The starting design was an 80-residue minibinder that laid its third and fourth helices against a phosphopantetheine-binding protein from Bacillales. Every structure and outcome here was computed, and none was measured in an experiment.

Target sequence: MNINVMDVLLEIIKKYYKQSSDIEINKNTKIKTLKFDSISFIRIIVEIEERLNIQFDDDFLLIEKYEILGDLEKYVLQKLNDSRT

Starting design: MDIEEIAEEFMEEFLEAVSEGQREEVIEIVAEYKDYFPEGSQHARALRVLLVAARQELLSEEDLYEFVDYFRELLEEEEQ

Modelled complex:
């Protein structure tokens, strides 16, 4: 099985998410409920970019661009496809 | 130039500007140093993201100090 983008995202997010026992994290999770501080979100983006060797567009570096984690997954998949062309 | 030396110079200039409340200077320093690190490196990526957030006025003074801690962690974790 090749790299699963959602699995990569979950691994990275769990490193910076303040642990709350009442939140299950999956593709339907609303990103705002994870309450990342500004630096934690920067860390997450940088790790995604390096691990997958992609670069987010400037307009997509803002947490407000993503409603649910699945939106982030979709964007990352798009960038992965772009980097291979 | 050694990545460690570049990172130390950045952190010194960045912290000075932050402590003086010089938000425009902070942005200029980040923009300048972003280009000194290898393309695709964690340092270059971190500075690029910071630059975008700072230009949007999304970062508090506390966030800027926390960024320095993050930046130092990147230096300690990379084999260069």
């Amino acid at each position: 099985m090749n790299i699963n983008v959602m699995d990569v995202l979950l691994e990275i997010i769990k490193k910076y998410y303040k642990q709350s026992s009442d939140i299950e994290i999956n593709k339907n999770t609303k990103i705002k409920t994870l309450k990342f501080d500004s630096i934690s979100f920067i860390r997450i983006i940088v790790e995604i970019e390096e691990r997958l060797n992609i670069q987010f567009d400037d307009d997509f570096l803002l947490i407000e661009k993503y409603e649910i984690l699945g939106d982030l997954e979709k964007y990352v998949l798009q960038k992965l496809n772009d980097s291979r062309t | 130039m050694d990545i460690e030396e570049i990172a130390e110079e950045f952190m010194e200039e960045f912290l000075e500007a932050v402590s003086e409340g010089q938000r425009e200077e902070v942005i200029e320093i980040v923009a300048e140093y972003k280009d000194y690190f290898p393309e695709g490196s964690q340092h270059a990526r971190a500075l690029r993201v910071l630059l975008v957030a700072a230009r949007q006025e999304l970062l508090s003074e506390e966030d800027l100090y926390e960024f320095v801690d993050y930046f130092r962690e990147l230096l300690e974790e990379e084999e260069q």

On helix 3, binder Gln42, Arg45 and Arg48 faced the target's acidic Glu49, Glu50 and Asp58, while Val49, Val52 and Gln56 covered a greasy patch formed by target Ile42, Leu61 and Leu62. On helix 4, binder Asp63, Glu66, Phe67 and Tyr70 surrounded target Ile39, and Glu73 formed a salt bridge with target Arg43. This design was the first lead, and each step changed the best binder so far.

The first step, p.Arg45Gln/p.Gln56Met/p.Tyr70Arg, scored far below the start. No reliable binding arrangement emerged, so the new contacts are unknown. Removing the charge that paired with target Glu49 and putting a positive one near target Arg43 may both have hurt.

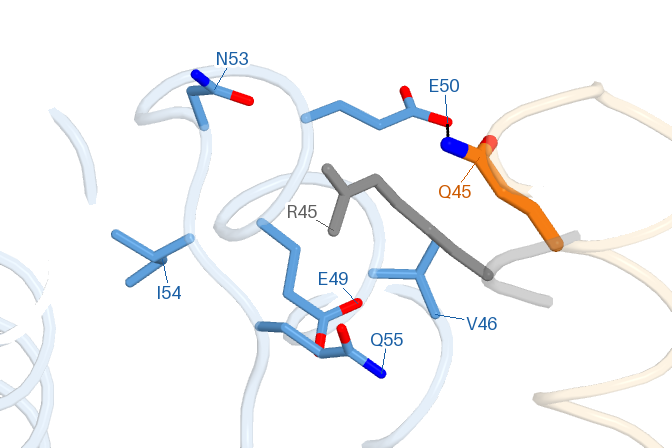
Binder p.Arg45Gln near target Glu49 and Ile54, with the old side chain gray, the new one orange and target residues blue. In every panel, a dashed line is a polar contact in that particular model; the text follows the consensus of the predictions, so the two can differ.

With p.Gln42Asn/p.Tyr70Asp, computed binding went down sharply. Asn42 kept the hydrogen bond to target Glu50 but no longer reached Val46. Asp70 gained a salt bridge to target Arg43 but left Ile39, suggesting that an ion pair did not repay the lost nonpolar contact.

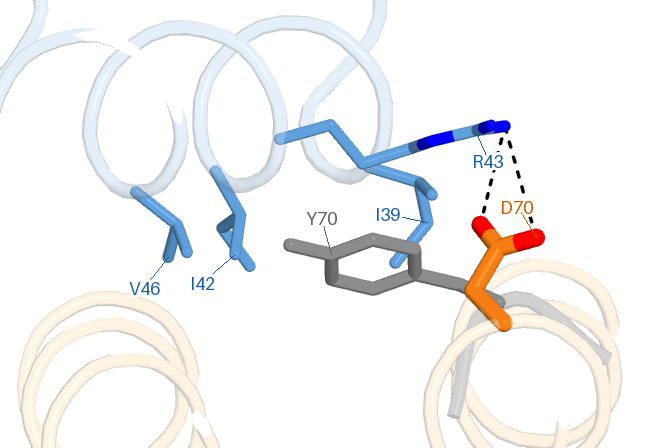
Binder p.Tyr70Asp near target Ile39 and Arg43.

The pair p.Phe67Tyr/p.Tyr70Arg underperformed heavily in silico. The complex was too uncertain to interpret, though both original rings had rested against target Ile39, which probably prefers less polar neighbours.

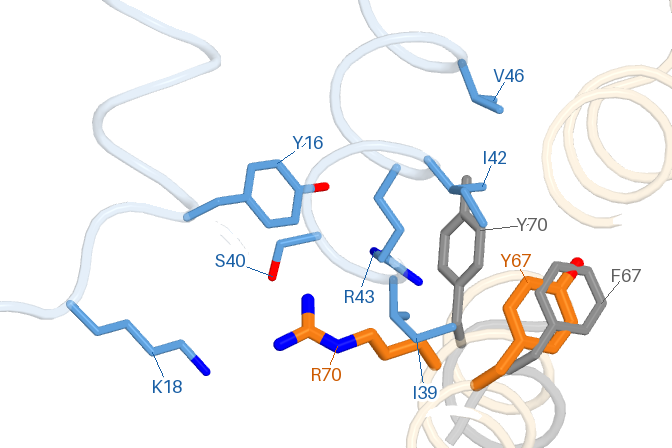
Binder p.Tyr70Arg and p.Phe67Tyr around target Ile39, Ile42 and Arg43.

Under p.Leu50Gln/p.Gln56Lys/p.Leu58Asp, the modelled interface deteriorated. Gln50 still grazed target Ile42 and Lys56 still met Leu62, but the loop residue Asp58 lost its light touch on target Ser38 and Leu62. Binder Glu57 also came near target Glu64, a possible source of repulsion.

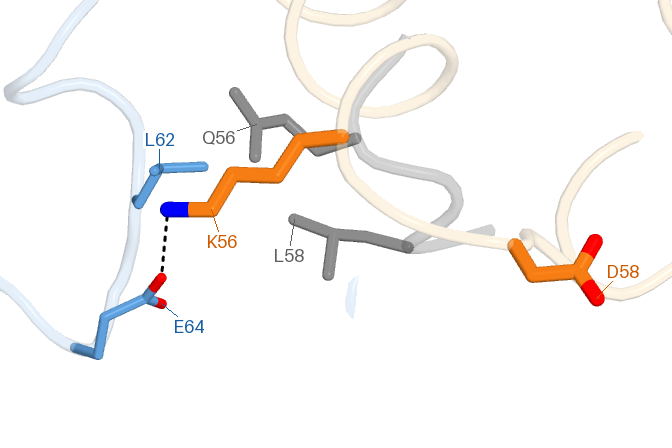
Binder p.Gln56Lys and p.Leu58Asp with target Leu62 and Glu64.

Next, p.Val49Thr/p.Ala53Met outperformed the start in silico. Thr49, much the same shape as valine, kept its contacts with target Ile42 and Leu61. Ala53 had made no lasting contact, whereas the long, flexible methionine reached target Phe41 and Ile42. That added nonpolar contact is the likelier explanation, though neither change was tested alone. Both were carried forward.

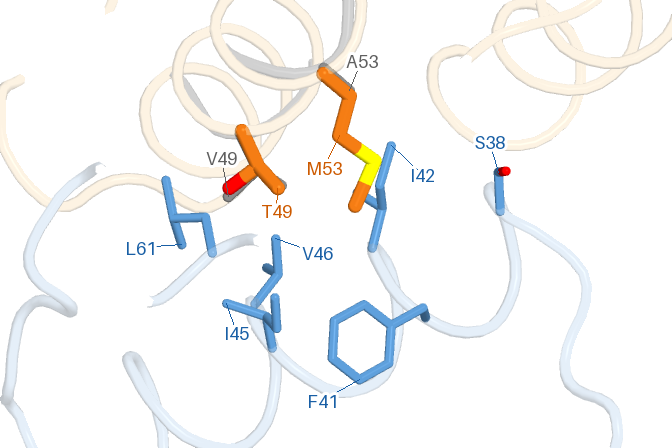
Binder p.Val49Thr and p.Ala53Met beside target Phe41, Ile42 and Leu61.

The combination p.Phe67Tyr/p.Glu73Lys scored far below the current lead. Tyr67 stayed against target Ile39, but Lys73 replaced the salt bridge to target Arg43 with two positive charges side by side, the more visible liability.

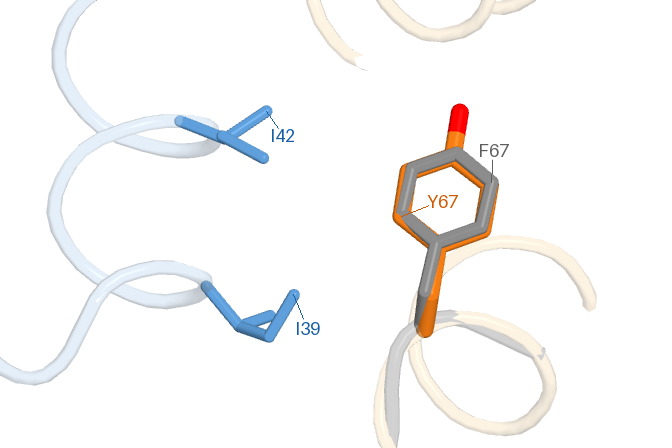
Binder p.Phe67Tyr with target Ile39 and Ile42.

Computed binding fell with p.Met53Asn/p.Leu58Ile/p.Asp63Trp. Asn53 traded target Phe41 and Ile42 for a hydrogen bond to the Leu61 backbone, and Ile58 lost touch with the target. Trp63 spread over target Ser38, Ile39 and Ile42 and hydrogen-bonded to the Ser38 backbone, but binder Phe67 came off Ile39. The new contacts, including others with target Leu61 and Leu62, apparently did not cover the losses.

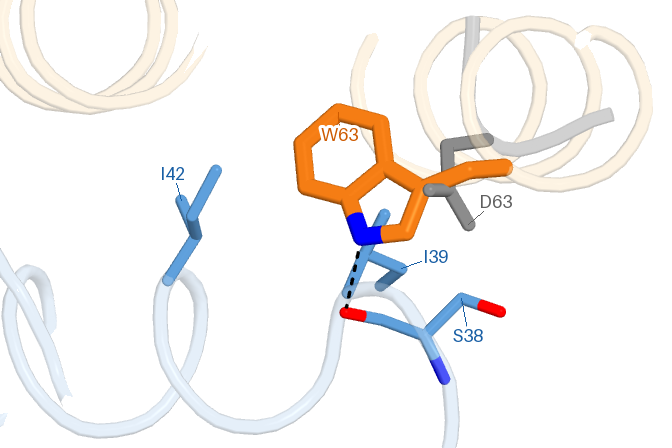
Binder p.Asp63Trp beside target Ser38, Ile39 and Ile42.

The changes p.Val52Ala/p.Tyr70Phe were expected to hurt. The smaller Ala52 kept target Leu61 but lost Asp58. Phe70 stayed on target Arg43 and shifted from Ile39 to Ile42, which binder Phe67 now also reached. Either lost contact, or the missing hydroxyl, could be responsible.

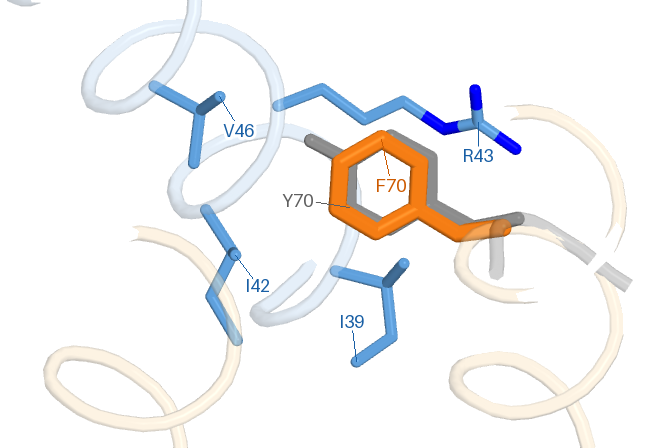
Binder p.Tyr70Phe near target Ile39, Ile42 and Arg43.

With p.Gln42Leu/p.Arg48Leu/p.Val52Phe, the modelled interface deteriorated badly. Leu42 could not hydrogen-bond to target Glu50 and lost Val46. Leu48 gave up salt bridges to target Glu49 and Asp58 and settled against Leu61. Phe52 met the same partners as valine, while binder Arg45 slid toward target Gln55 and Phe56. The contacts do not single out a cause.

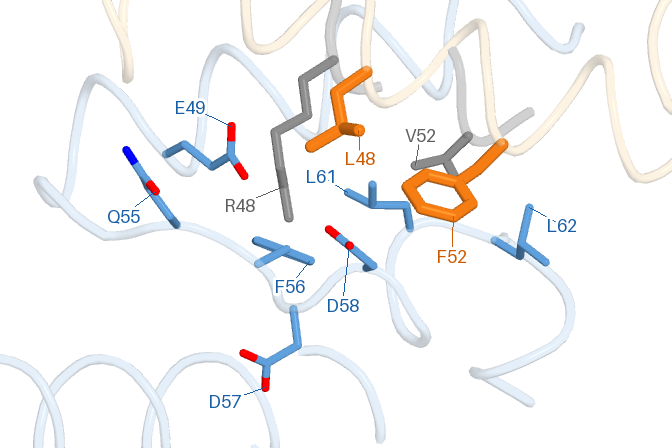
Binder p.Arg48Leu and p.Val52Phe near target Glu49, Asp58 and Leu61.

The design carrying p.Arg45Met/p.Glu73Lys underperformed by a wide margin in silico. Met45 lay along target Val46, Glu49 and Glu50, but could form neither arginine's salt bridge nor its hydrogen bond to the target Ile54 backbone. Lys73 again faced the like charge of target Arg43.

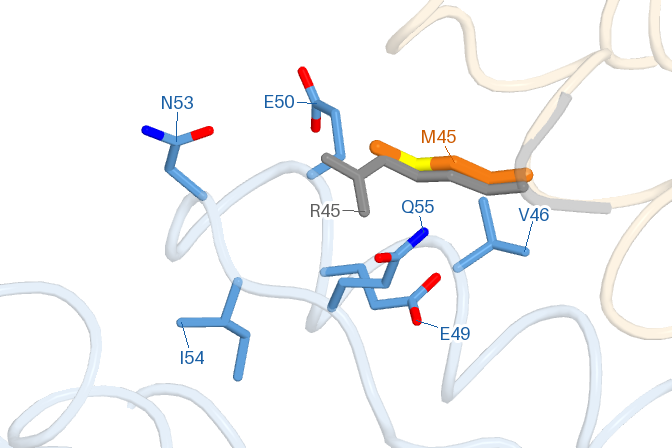
Binder p.Arg45Met near target Val46, Glu49 and Glu50.

Then p.Arg45Met/p.Arg48Ala scored below the current lead. Met45 sat as before and Ala48 only brushed target Leu61, leaving target Glu49 without either arginine. The drop was smaller than in the previous step, so alongside Met45, alanine at 48 was less costly than lysine at 73.

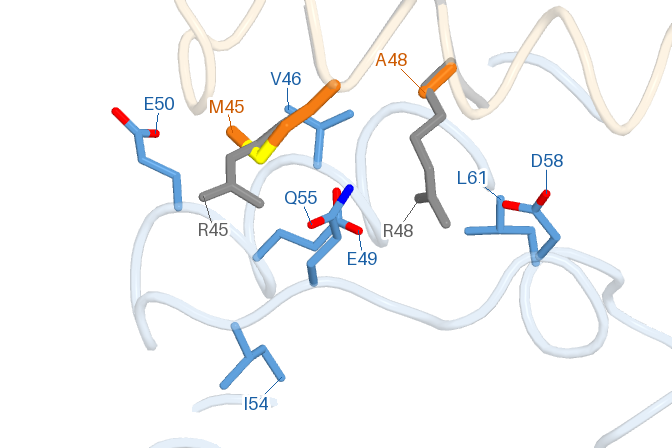
Binder p.Arg45Met and p.Arg48Ala near target Glu49, Asp58 and Leu61.

Computed binding dropped steeply for p.Gln42Trp/p.Arg45Ser/p.Asp63Trp. The binder could not be placed with any certainty. A short serine cannot reproduce arginine's pairing with target Glu49, and the bulky tryptophans may have been hard to accommodate.

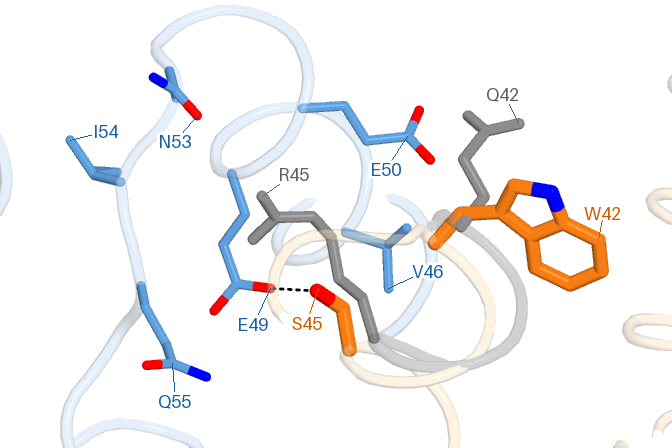
Binder p.Arg45Ser and p.Gln42Trp near target Val46, Glu49 and Glu50.

The trio p.Arg45Gln/p.Glu66Leu/p.Phe67Gly was expected to hurt considerably. Gln45 touched target Val46 and Glu49 but lacked the salt bridge and backbone hydrogen bond. Leu66 removed a negative charge near target Asp37, yet Gly67 and binder Asp63 largely let go of target Ile39. Glycine may also have loosened helix 4.

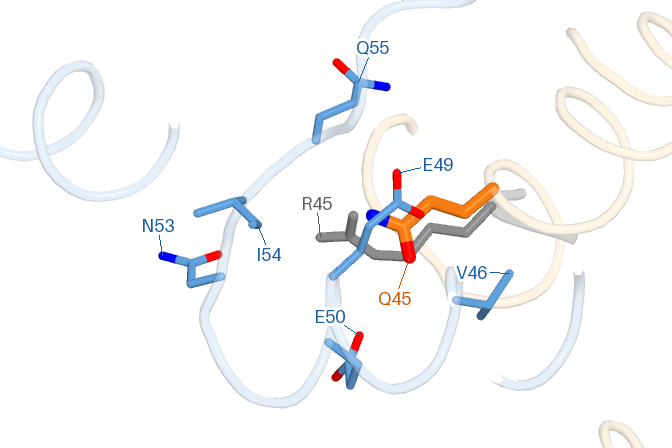
Binder p.Arg45Gln near target Val46, Glu49 and Ile54.

With p.Asp2Thr/p.Arg48Ile/p.Glu73Leu, the modelled interface improved. Position 2 stayed clear of the target. Ile48 only skimmed target Asp58 and Leu61, and Leu73 skimmed Arg43, so the salt bridges at both positions vanished, as did binder Gln42's hydrogen bond to target Glu50. Binder Arg45 kept its bridge to target Glu49 and took over Arg48's contacts with Gln55 and the Phe56 backbone, while binder Val52 reached target Leu62. A similar Arg45 shift had accompanied the drop with Leu48, so the contacts do not fully explain the gain. This became the current lead.

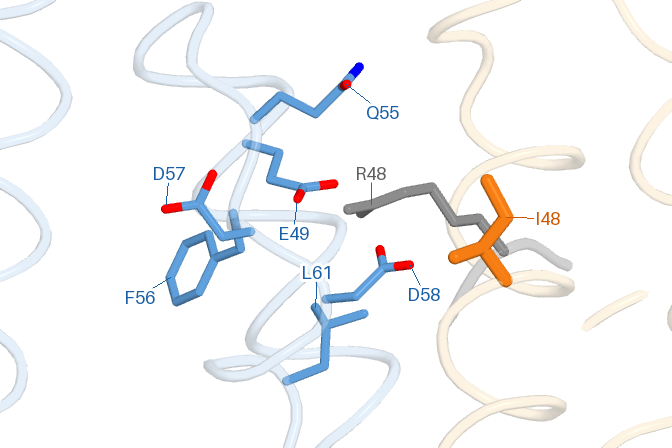
Binder p.Arg48Ile near target Glu49, Asp58 and Leu61.

The set p.Leu15Thr/p.Asp35Glu/p.Leu73Glu scored about level with the current lead, which was kept. Positions 15 and 35, on helices 1 and 2, lay outside the interface. Glu73 restored the salt bridge to target Arg43, suggesting that this pairing was worth little more than leucine's light contact.

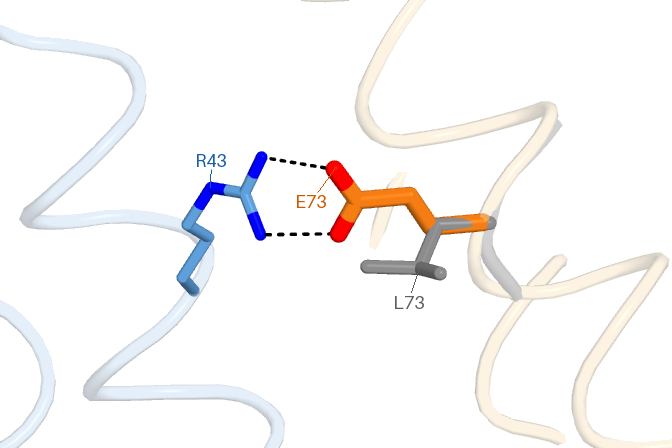
Binder p.Leu73Glu beside target Arg43.

For p.Phe67Leu/p.Leu73Lys, computed binding went far down. No trustworthy complex was obtained. The changes removed a ring that had covered target Ile39 and Ile42 and again put lysine where it could repel target Arg43.

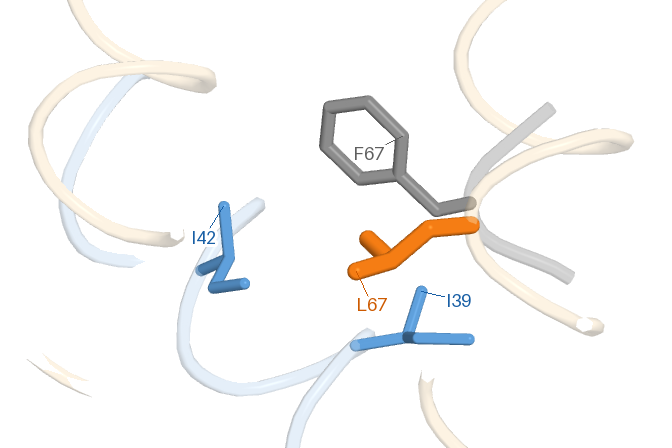
Binder p.Phe67Leu with target Ile39 and Ile42.

The best design overall carried p.Asp2Thr/p.Arg48Ile/p.Val49Thr/p.Ala53Met/p.Glu73Leu. It outperformed the start in silico, and its interface was predicted with confidence.

Final design: MTIEEIAEEFMEEFLEAVSEGQREEVIEIVAEYKDYFPEGSQHARALITLLVMARQELLSEEDLYEFVDYFRLLLEEEEQ

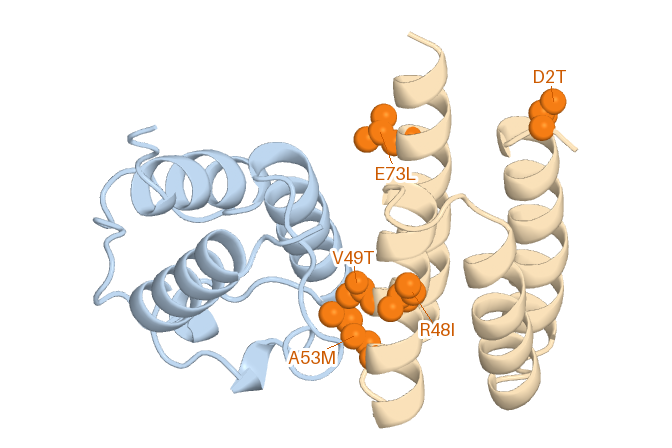
The final complex, with the target pale blue, the binder pale orange and side chains that differ from the start as orange spheres.

The predictions favor a binder that covers this target's nonpolar patch. On helix 3, that meant methionine at 53 reaching target Phe41 and Ile42, with compact Thr49 and Val52 against target Leu61 and Leu50 against target Ile42. On helix 4, it meant the rings of Phe67 and Tyr70 around target Ile39. At the acidic edge, the predictions favor binder Gln42 lying against target Val46 and Glu50, and Arg45 pairing with target Glu49 while hydrogen-bonding to nearby backbone.

Salt bridges at binder positions 48 and 73 appeared dispensable: isoleucine served at 48, and either leucine or glutamate at 73. The predictions argue against a positive charge near target Arg43, against replacing binder Gln42, Arg45, Phe67 or Tyr70, and against trading nonpolar cover for short polar side chains. Because changes always came in groups, these preferences are inferred from patterns across the steps.